User: The target is a Mor transcription activator domain-containing protein: MDLKMSDLPPQFENIAMRVGIDITKVLFEEFGGTSVYFPTEKMIYKEARDRDIIEEFNGFNVKELASKYRMSESYVRAIIRKNK

The starting binder is an antibody Fv: VH: QVQLQQSGPRLVRPSQTLSLTCAISGDLITRPIRFWSWIRQSPSRGLEWLGRTFVGYRRRDDYAVSVKSRITVNPDTSRNQFTLQLNSVTPEDTALYYCAREEILDDGTPVGFAYWGQGTLVTVSS VL: QSALTQPASVSGSPGQSITISCTGTSSDIGRYDFVSWYQQHPDKAPKVLLYEVSKRVSGVSSRFSGSKSGNTASLTISGLQAEDQADYHCSSVDSSGRRVFGGGTKLTVL

Where do they meet?

Model: The structures and changes in binding here are all predictions, not measurements. HC and LC mark the antibody's heavy and light chains, each numbered sequentially; unprefixed residues are the target's.

The site is a loop carrying Phe57, Asn58 and Phe60, plus nearby helices. HC Ile33, HC Phe35 and HC Ile104 gather around Phe57, while HC Pro110, LC Phe34, LC Val93 and LC Arg99 surround Phe60. CDR-H2 lies along Glu55. Each candidate is compared with the parent sequence, the best design so far.

User: What about HC phenylalanine 35 to glutamine with HC aspartate 106 to leucine?

Model: HC Phe35, in CDR-H1, rests against Phe57 and Asn58; HC Asp106, in CDR-H3, grazes Arg77, Ile80, Arg81 and Lys84. Computed binding goes down sharply. No reliable pose emerges, and the two effects cannot be separated.

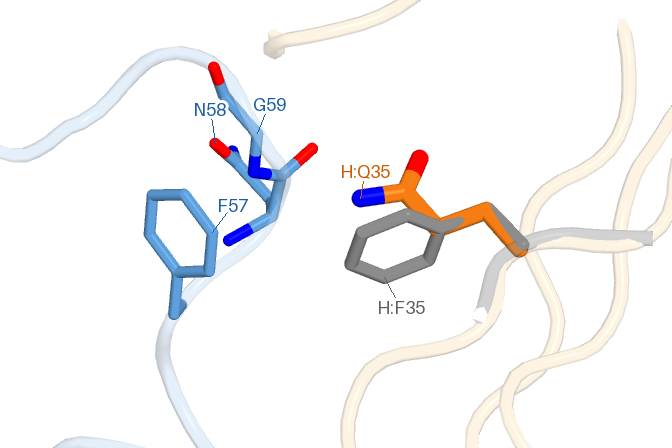
HC phenylalanine 35 to glutamine, overlaid on the parent's pose near Phe57 and Asn58, with the old side chain gray, the new orange and target residues blue. Only one of the repeated predictions is pictured each time, with dashes for its possible hydrogen bonds; the text follows the consensus of the predictions, so the two can differ.

User: And HC phenylalanine 35 to threonine alone?

Model: This replaces the same ring beside Phe57 and Asn58. The candidate is a far poorer predicted binder, with no dependable pose. Threonine is probably too short to fill the ring's space.

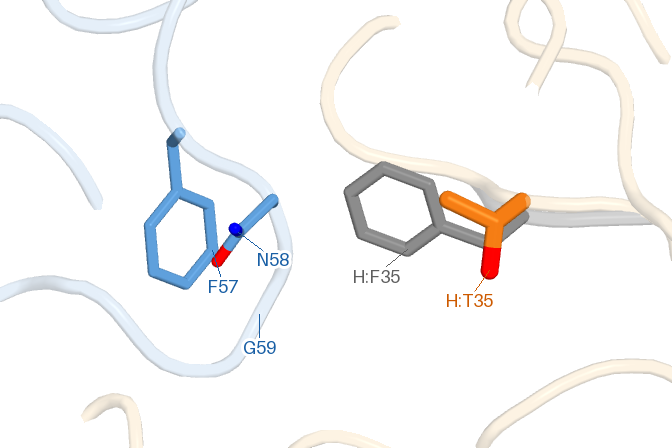
HC phenylalanine 35 to threonine, overlaid on the parent's pose near Phe57, Asn58 and Gly59.

User: What does HC isoleucine 33 to tryptophan do?

Model: HC Ile33, in CDR-H1, nestles among Ile54, Phe57, Ile80 and Lys84. The substitution is far inferior by the score. The antibody's placement becomes uncertain, perhaps because the indole is too bulky for this hydrophobic patch.

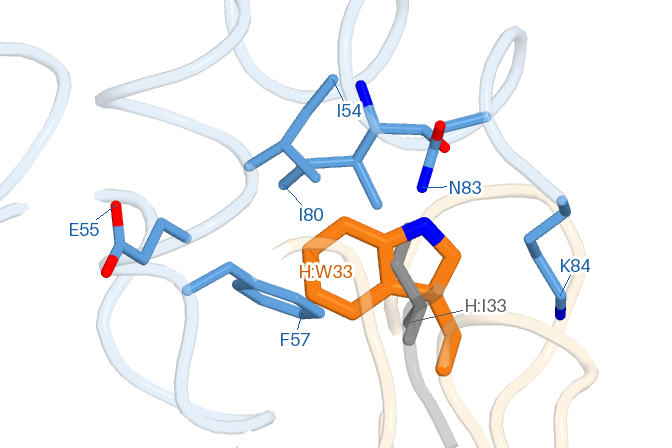
HC isoleucine 33 to tryptophan, with Ile54, Phe57, Ile80 and Lys84.

User: How about LC valine 93 to leucine?

Model: LC Val93, in CDR-L3, touches Phe60. Computed binding goes down. There is no trustworthy pose to inspect, but the longer leucine may crowd the target's ring.

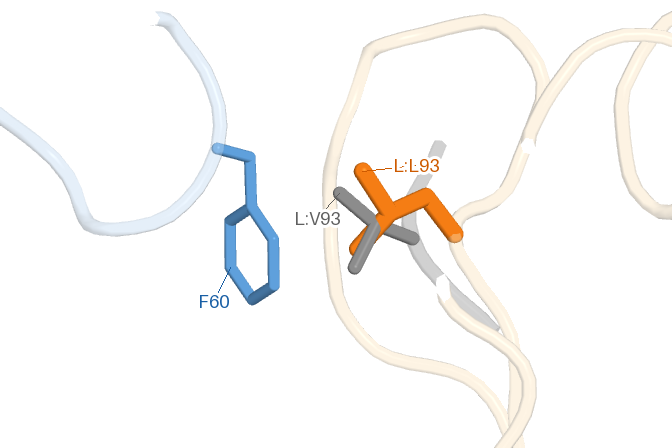
LC valine 93 to leucine, beside Phe60.

User: And LC glycine 97 to tyrosine?

Model: LC Gly97, also in CDR-L3, only brushes Asn58 and Phe60. This candidate is a better predicted binder and becomes the parent sequence. The tyrosine lies against Asn58, Phe60 and Asn61 and hydrogen-bonds to Glu64, so it probably helps by covering loop surface that glycine leaves open.

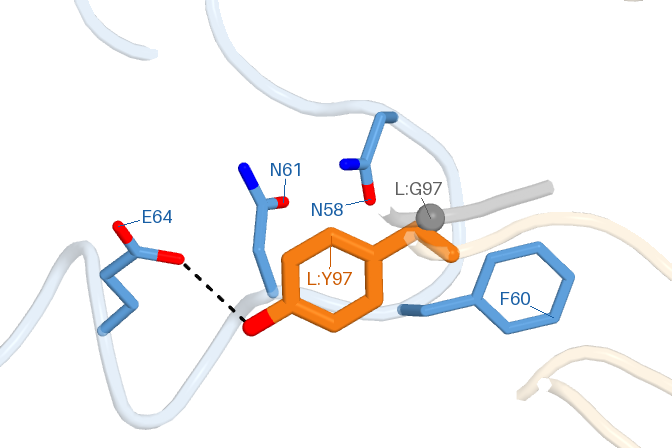
LC glycine 97 to tyrosine, with Asn58, Phe60, Asn61 and Glu64.

User: What about HC phenylalanine 54 to tyrosine with LC phenylalanine 34 to aspartate?

Model: HC Phe54, in CDR-H2, now skims Glu55 and Phe57; LC Phe34, in CDR-L1, leans on Phe60. Computed binding goes down steeply. HC Tyr54 meets Glu55 and hydrogen-bonds to the Ile54 backbone, while LC Asp34 still touches Phe60. Placing a carboxylate against that nonpolar ring could be costly, though neither substitution is isolated.

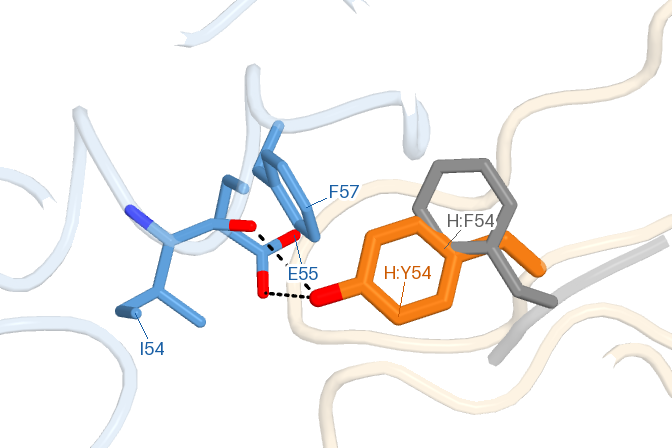
HC phenylalanine 54 to tyrosine, with Ile54, Glu55 and Phe57.

User: And HC proline 32 to glutamine with LC phenylalanine 34 to methionine?

Model: HC Pro32, in CDR-H1, scarcely reaches Ile54 and Asn83, and LC Phe34 sits against Phe60. The pair is inferior by the score. Both new residues keep those contacts. Elsewhere, HC Phe35 reaches Gly59 and HC Asp106 forms a salt bridge with Lys84, but HC Tyr57 and HC Arg58 lose backbone hydrogen bonds to Glu55. Losing proline's rigidity or the aromatic partner for Phe60 might be responsible.

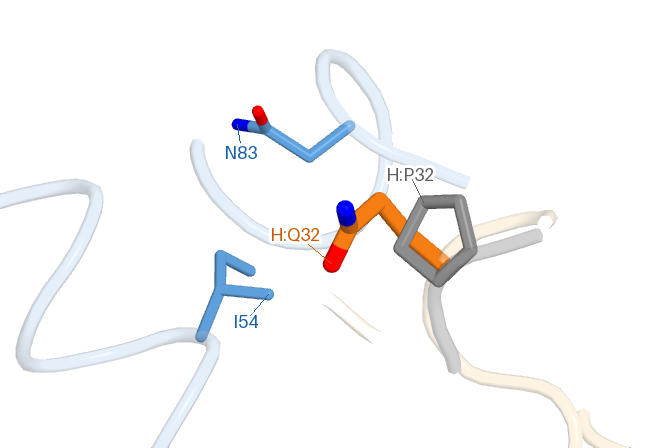
HC proline 32 to glutamine, with Ile54 and Asn83.

User: What happens with HC isoleucine 104 to valine?

Model: HC Ile104, in CDR-H3, contacts Phe57 and Lys84, and its backbone hydrogen-bonds to Lys84. Computed binding is essentially unchanged, so the parent sequence stays. Valine keeps the Phe57 contact and the hydrogen bond, suggesting that the lost packing against Lys84 matters little.

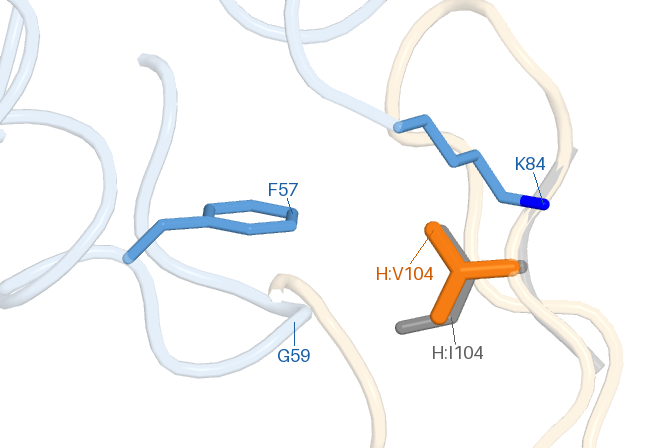
HC isoleucine 104 to valine, with Phe57, Gly59 and Lys84.

User: And HC tyrosine 57 to glutamate with HC isoleucine 104 to tryptophan?

Model: HC Tyr57, in CDR-H2, lies on Arg51 and Glu55, its backbone bonding to the latter; HC Ile104 touches Phe57 and Lys84. The result is a much poorer predicted binder. Yet HC Glu57 gains a salt bridge with Arg51, and HC Trp104 trades packing on Lys84 for contact with Gly59 and a hydrogen bond to its backbone. These contacts do not readily explain the drop.

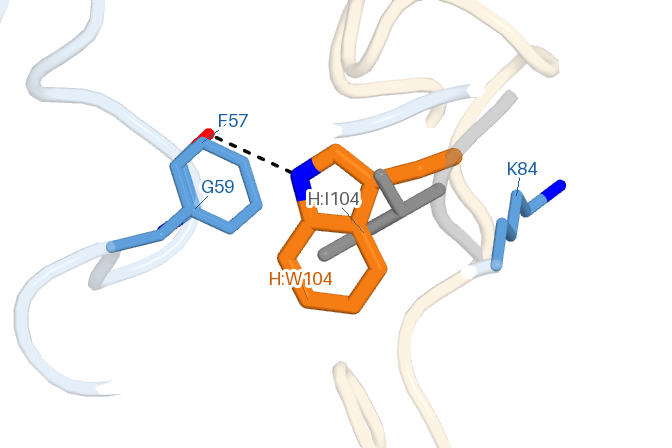
HC isoleucine 104 to tryptophan, with Phe57, Gly59 and Lys84.

User: What about HC threonine 30 to serine?

Model: HC Thr30, in CDR-H1, has no lasting contact with the target. The candidate is about level by the score and is not kept. Serine makes no stable contact either, which probably explains the indifference.

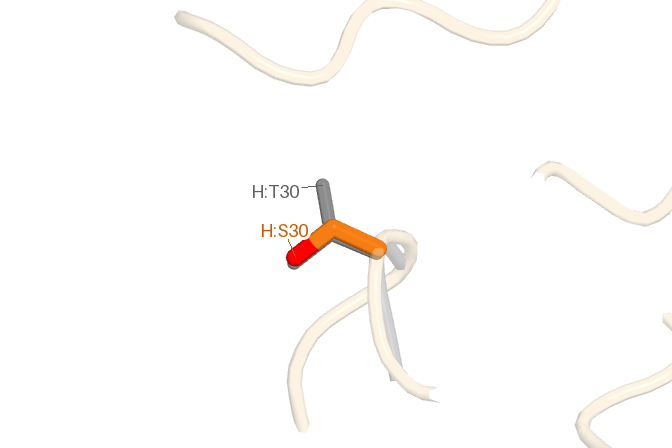
HC threonine 30 to serine, with no target residue near enough to draw.

User: And HC aspartate 106 to tyrosine?

Model: In this parent sequence, HC Asp106 shares a backbone-to-backbone hydrogen bond with Arg81. Computed binding goes down a long way. Tyrosine retains that bond and adds contact with Lys84. The negative charge may be what counts near Arg77, Arg81 and Lys84, consistent with the earlier pair containing leucine here.

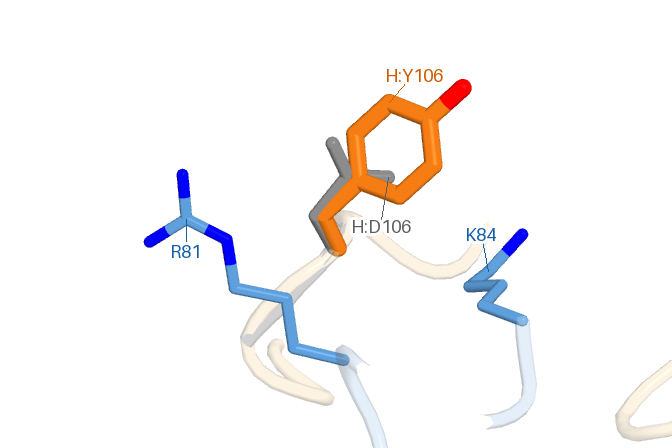
HC aspartate 106 to tyrosine, with Arg81 and Lys84.

User: What about HC threonine 30 to serine with HC tyrosine 57 to glycine?

Model: HC Thr30 is off the interface, while HC Tyr57 contacts Arg51 and Glu55. This candidate is superior by the score, and both substitutions enter the parent sequence. Neither new residue holds onto the target, and the backbone bonds from HC positions 57 and 58 to Glu55 disappear. However, HC Ile33 gains Asn83 and HC Phe35 gains Gly59. Since the serine alone is neutral, the glycine probably drives the gain, perhaps by letting CDR-H1 settle closer.

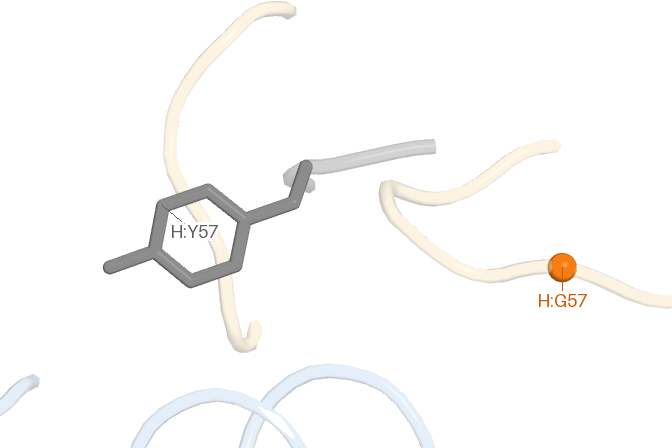
HC tyrosine 57 to glycine, with the earlier binder overlaid on the new pose and no target residue near enough to draw.

User: How does HC glycine 108 to lysine fare?

Model: HC Gly108, in CDR-H3, lightly touches Phe57, Gly59, Arg77 and Ile80. Lysine makes a far poorer predicted binder. It reaches Ile80 and Arg81, but Lys84 loses its contact with HC Ile33 and its hydrogen bond with HC Ile104. A long, positive side chain plausibly disturbs the fit against this basic helix.

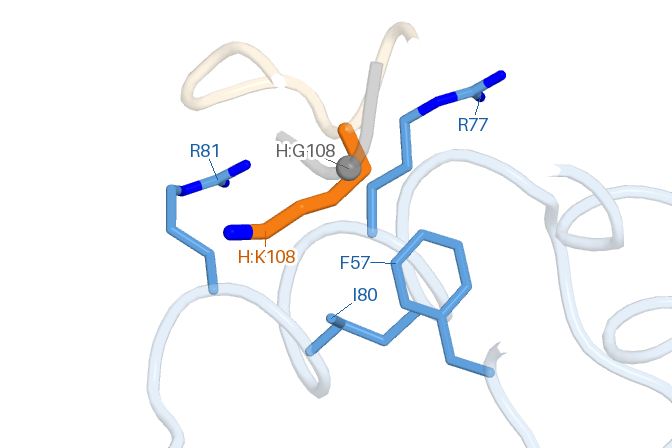
HC glycine 108 to lysine, with Phe57, Arg77, Ile80 and Arg81.

User: And LC tyrosine 97 to phenylalanine?

Model: LC Tyr97 covers Asn58, Phe60, Asn61 and Glu64, hydrogen-bonding to the last. Computed binding holds about steady, and tyrosine stays. Phenylalanine covers the same residues without the hydrogen bond, implying that the ring supplies most of the benefit.

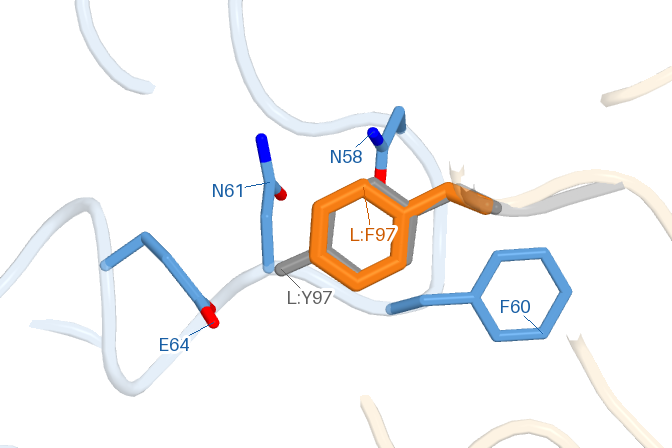
LC tyrosine 97 to phenylalanine, with Asn58, Phe60, Asn61 and Glu64.

User: What does HC phenylalanine 35 to threonine do in this parent sequence?

Model: HC Phe35 now spans Phe57, Asn58 and Gly59. Again the candidate is far inferior by the score. Threonine merely grazes Asn58, and HC Arg52 loses its hydrogen bond to that residue's backbone. The ring seems to support a neighboring interaction as well as its own.

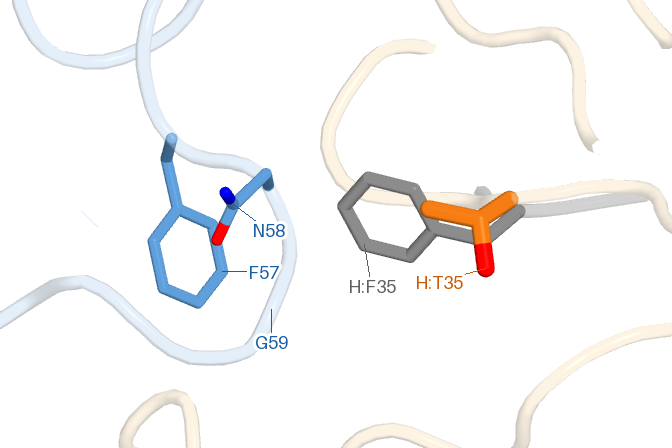
HC phenylalanine 35 to threonine, with Phe57, Asn58 and Gly59.

User: And HC phenylalanine 35 to histidine?

Model: The starting contacts are again Phe57, Asn58 and Gly59. Computed binding goes down heavily. Histidine hydrogen-bonds to the Asn58 backbone but loses the packing, and HC Ile33 parts from Ile54, Ile80 and Asn83. A smaller, polar ring apparently cannot hold this hydrophobic cluster together.

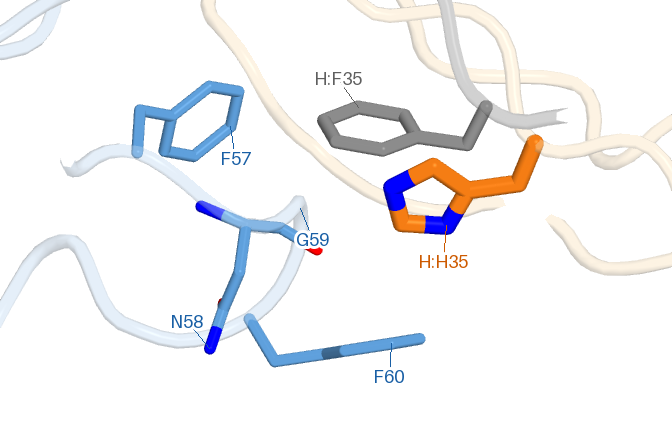
HC phenylalanine 35 to histidine, with Phe57, Asn58, Gly59 and Phe60.

User: What about HC isoleucine 33 to leucine with HC phenylalanine 35 to tyrosine?

Model: HC Ile33 touches Ile54, Phe57, Ile80, Asn83 and Lys84, while HC Phe35 covers Phe57 through Gly59. Together the substitutions give a much poorer predicted binder. Leucine keeps only Lys84, and tyrosine only Asn58, hydrogen-bonding to its backbone. HC Arg52 and HC Ile104 lose their hydrogen bonds. Exact shape seems important around Phe57, though either substitution could be to blame.

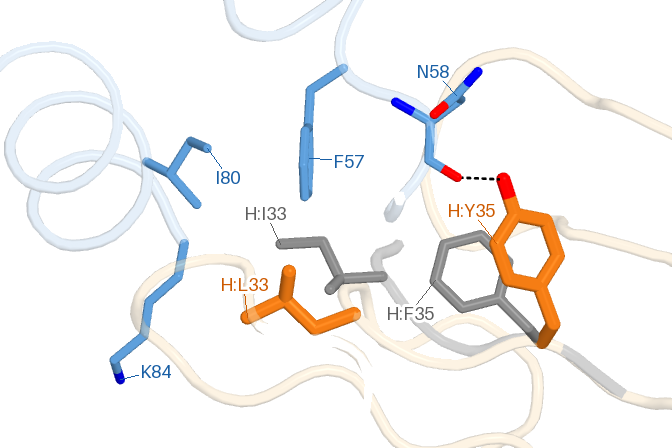
HC isoleucine 33 to leucine and HC phenylalanine 35 to tyrosine, with the earlier binder overlaid on the new pose near Phe57, Asn58, Ile80 and Lys84.

User: And HC glycine 108 to alanine with HC proline 110 to asparagine?

Model: HC Gly108 brushes Phe57, Gly59, Arg77 and Ile80; HC Pro110, also in CDR-H3, rests on Phe60. The candidate is a comparable predicted binder and is not kept. Alanine meets Arg77 and Ile80, while asparagine retains Phe60 and hydrogen-bonds to the Gly59 backbone. Losses elsewhere, including the backbone bond between HC Asp106 and Arg81, may offset these gains.

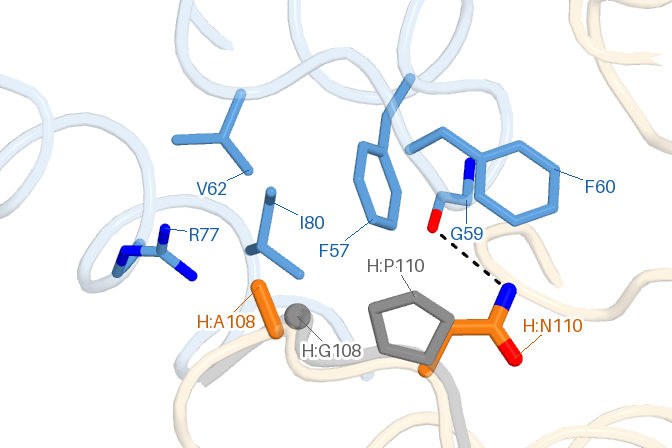
HC glycine 108 to alanine and HC proline 110 to asparagine, with Gly59, Phe60, Arg77 and Ile80.

User: Which design comes out best overall?

Model: It combines LC glycine 97 to tyrosine, HC threonine 30 to serine and HC tyrosine 57 to glycine: VH: QVQLQQSGPRLVRPSQTLSLTCAISGDLISRPIRFWSWIRQSPSRGLEWLGRTFVGGRRRDDYAVSVKSRITVNPDTSRNQFTLQLNSVTPEDTALYYCAREEILDDGTPVGFAYWGQGTLVTVSS VL: QSALTQPASVSGSPGQSITISCTGTSSDIGRYDFVSWYQQHPDKAPKVLLYEVSKRVSGVSSRFSGSKSGNTASLTISGLQAEDQADYHCSSVDSSYRRVFGGGTKLTVL

It is a far better predicted binder than the start, with an interface modelled at moderate confidence.

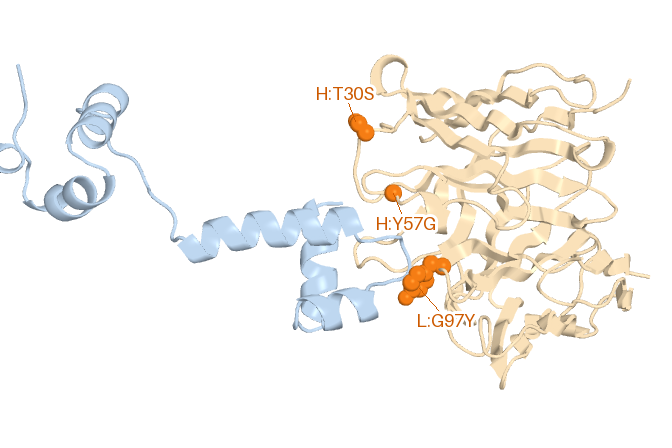
The whole final complex, with the target pale blue, the binder pale orange and side chains that differ from the start as orange spheres.

User: What does this target want from a binder?

Model: The predictions favor closely fitted nonpolar side chains around Phe57: isoleucine at HC 33, phenylalanine at HC 35, and isoleucine or valine at HC 104. Around Phe60, they favor tyrosine or phenylalanine at LC 97, valine at LC 93 and, less certainly, phenylalanine at LC 34. Facing the basic helix, they prefer aspartate at HC 106 and a small residue at HC 108. Glycine appears to suit HC 57, even at the cost of contacts with Glu55.

They argue against extra bulk at HC 33 or LC 93, lysine at HC 108, and removing the charge at HC 106. They consistently disfavor more polar replacements for HC Phe35, even those that add a hydrogen bond.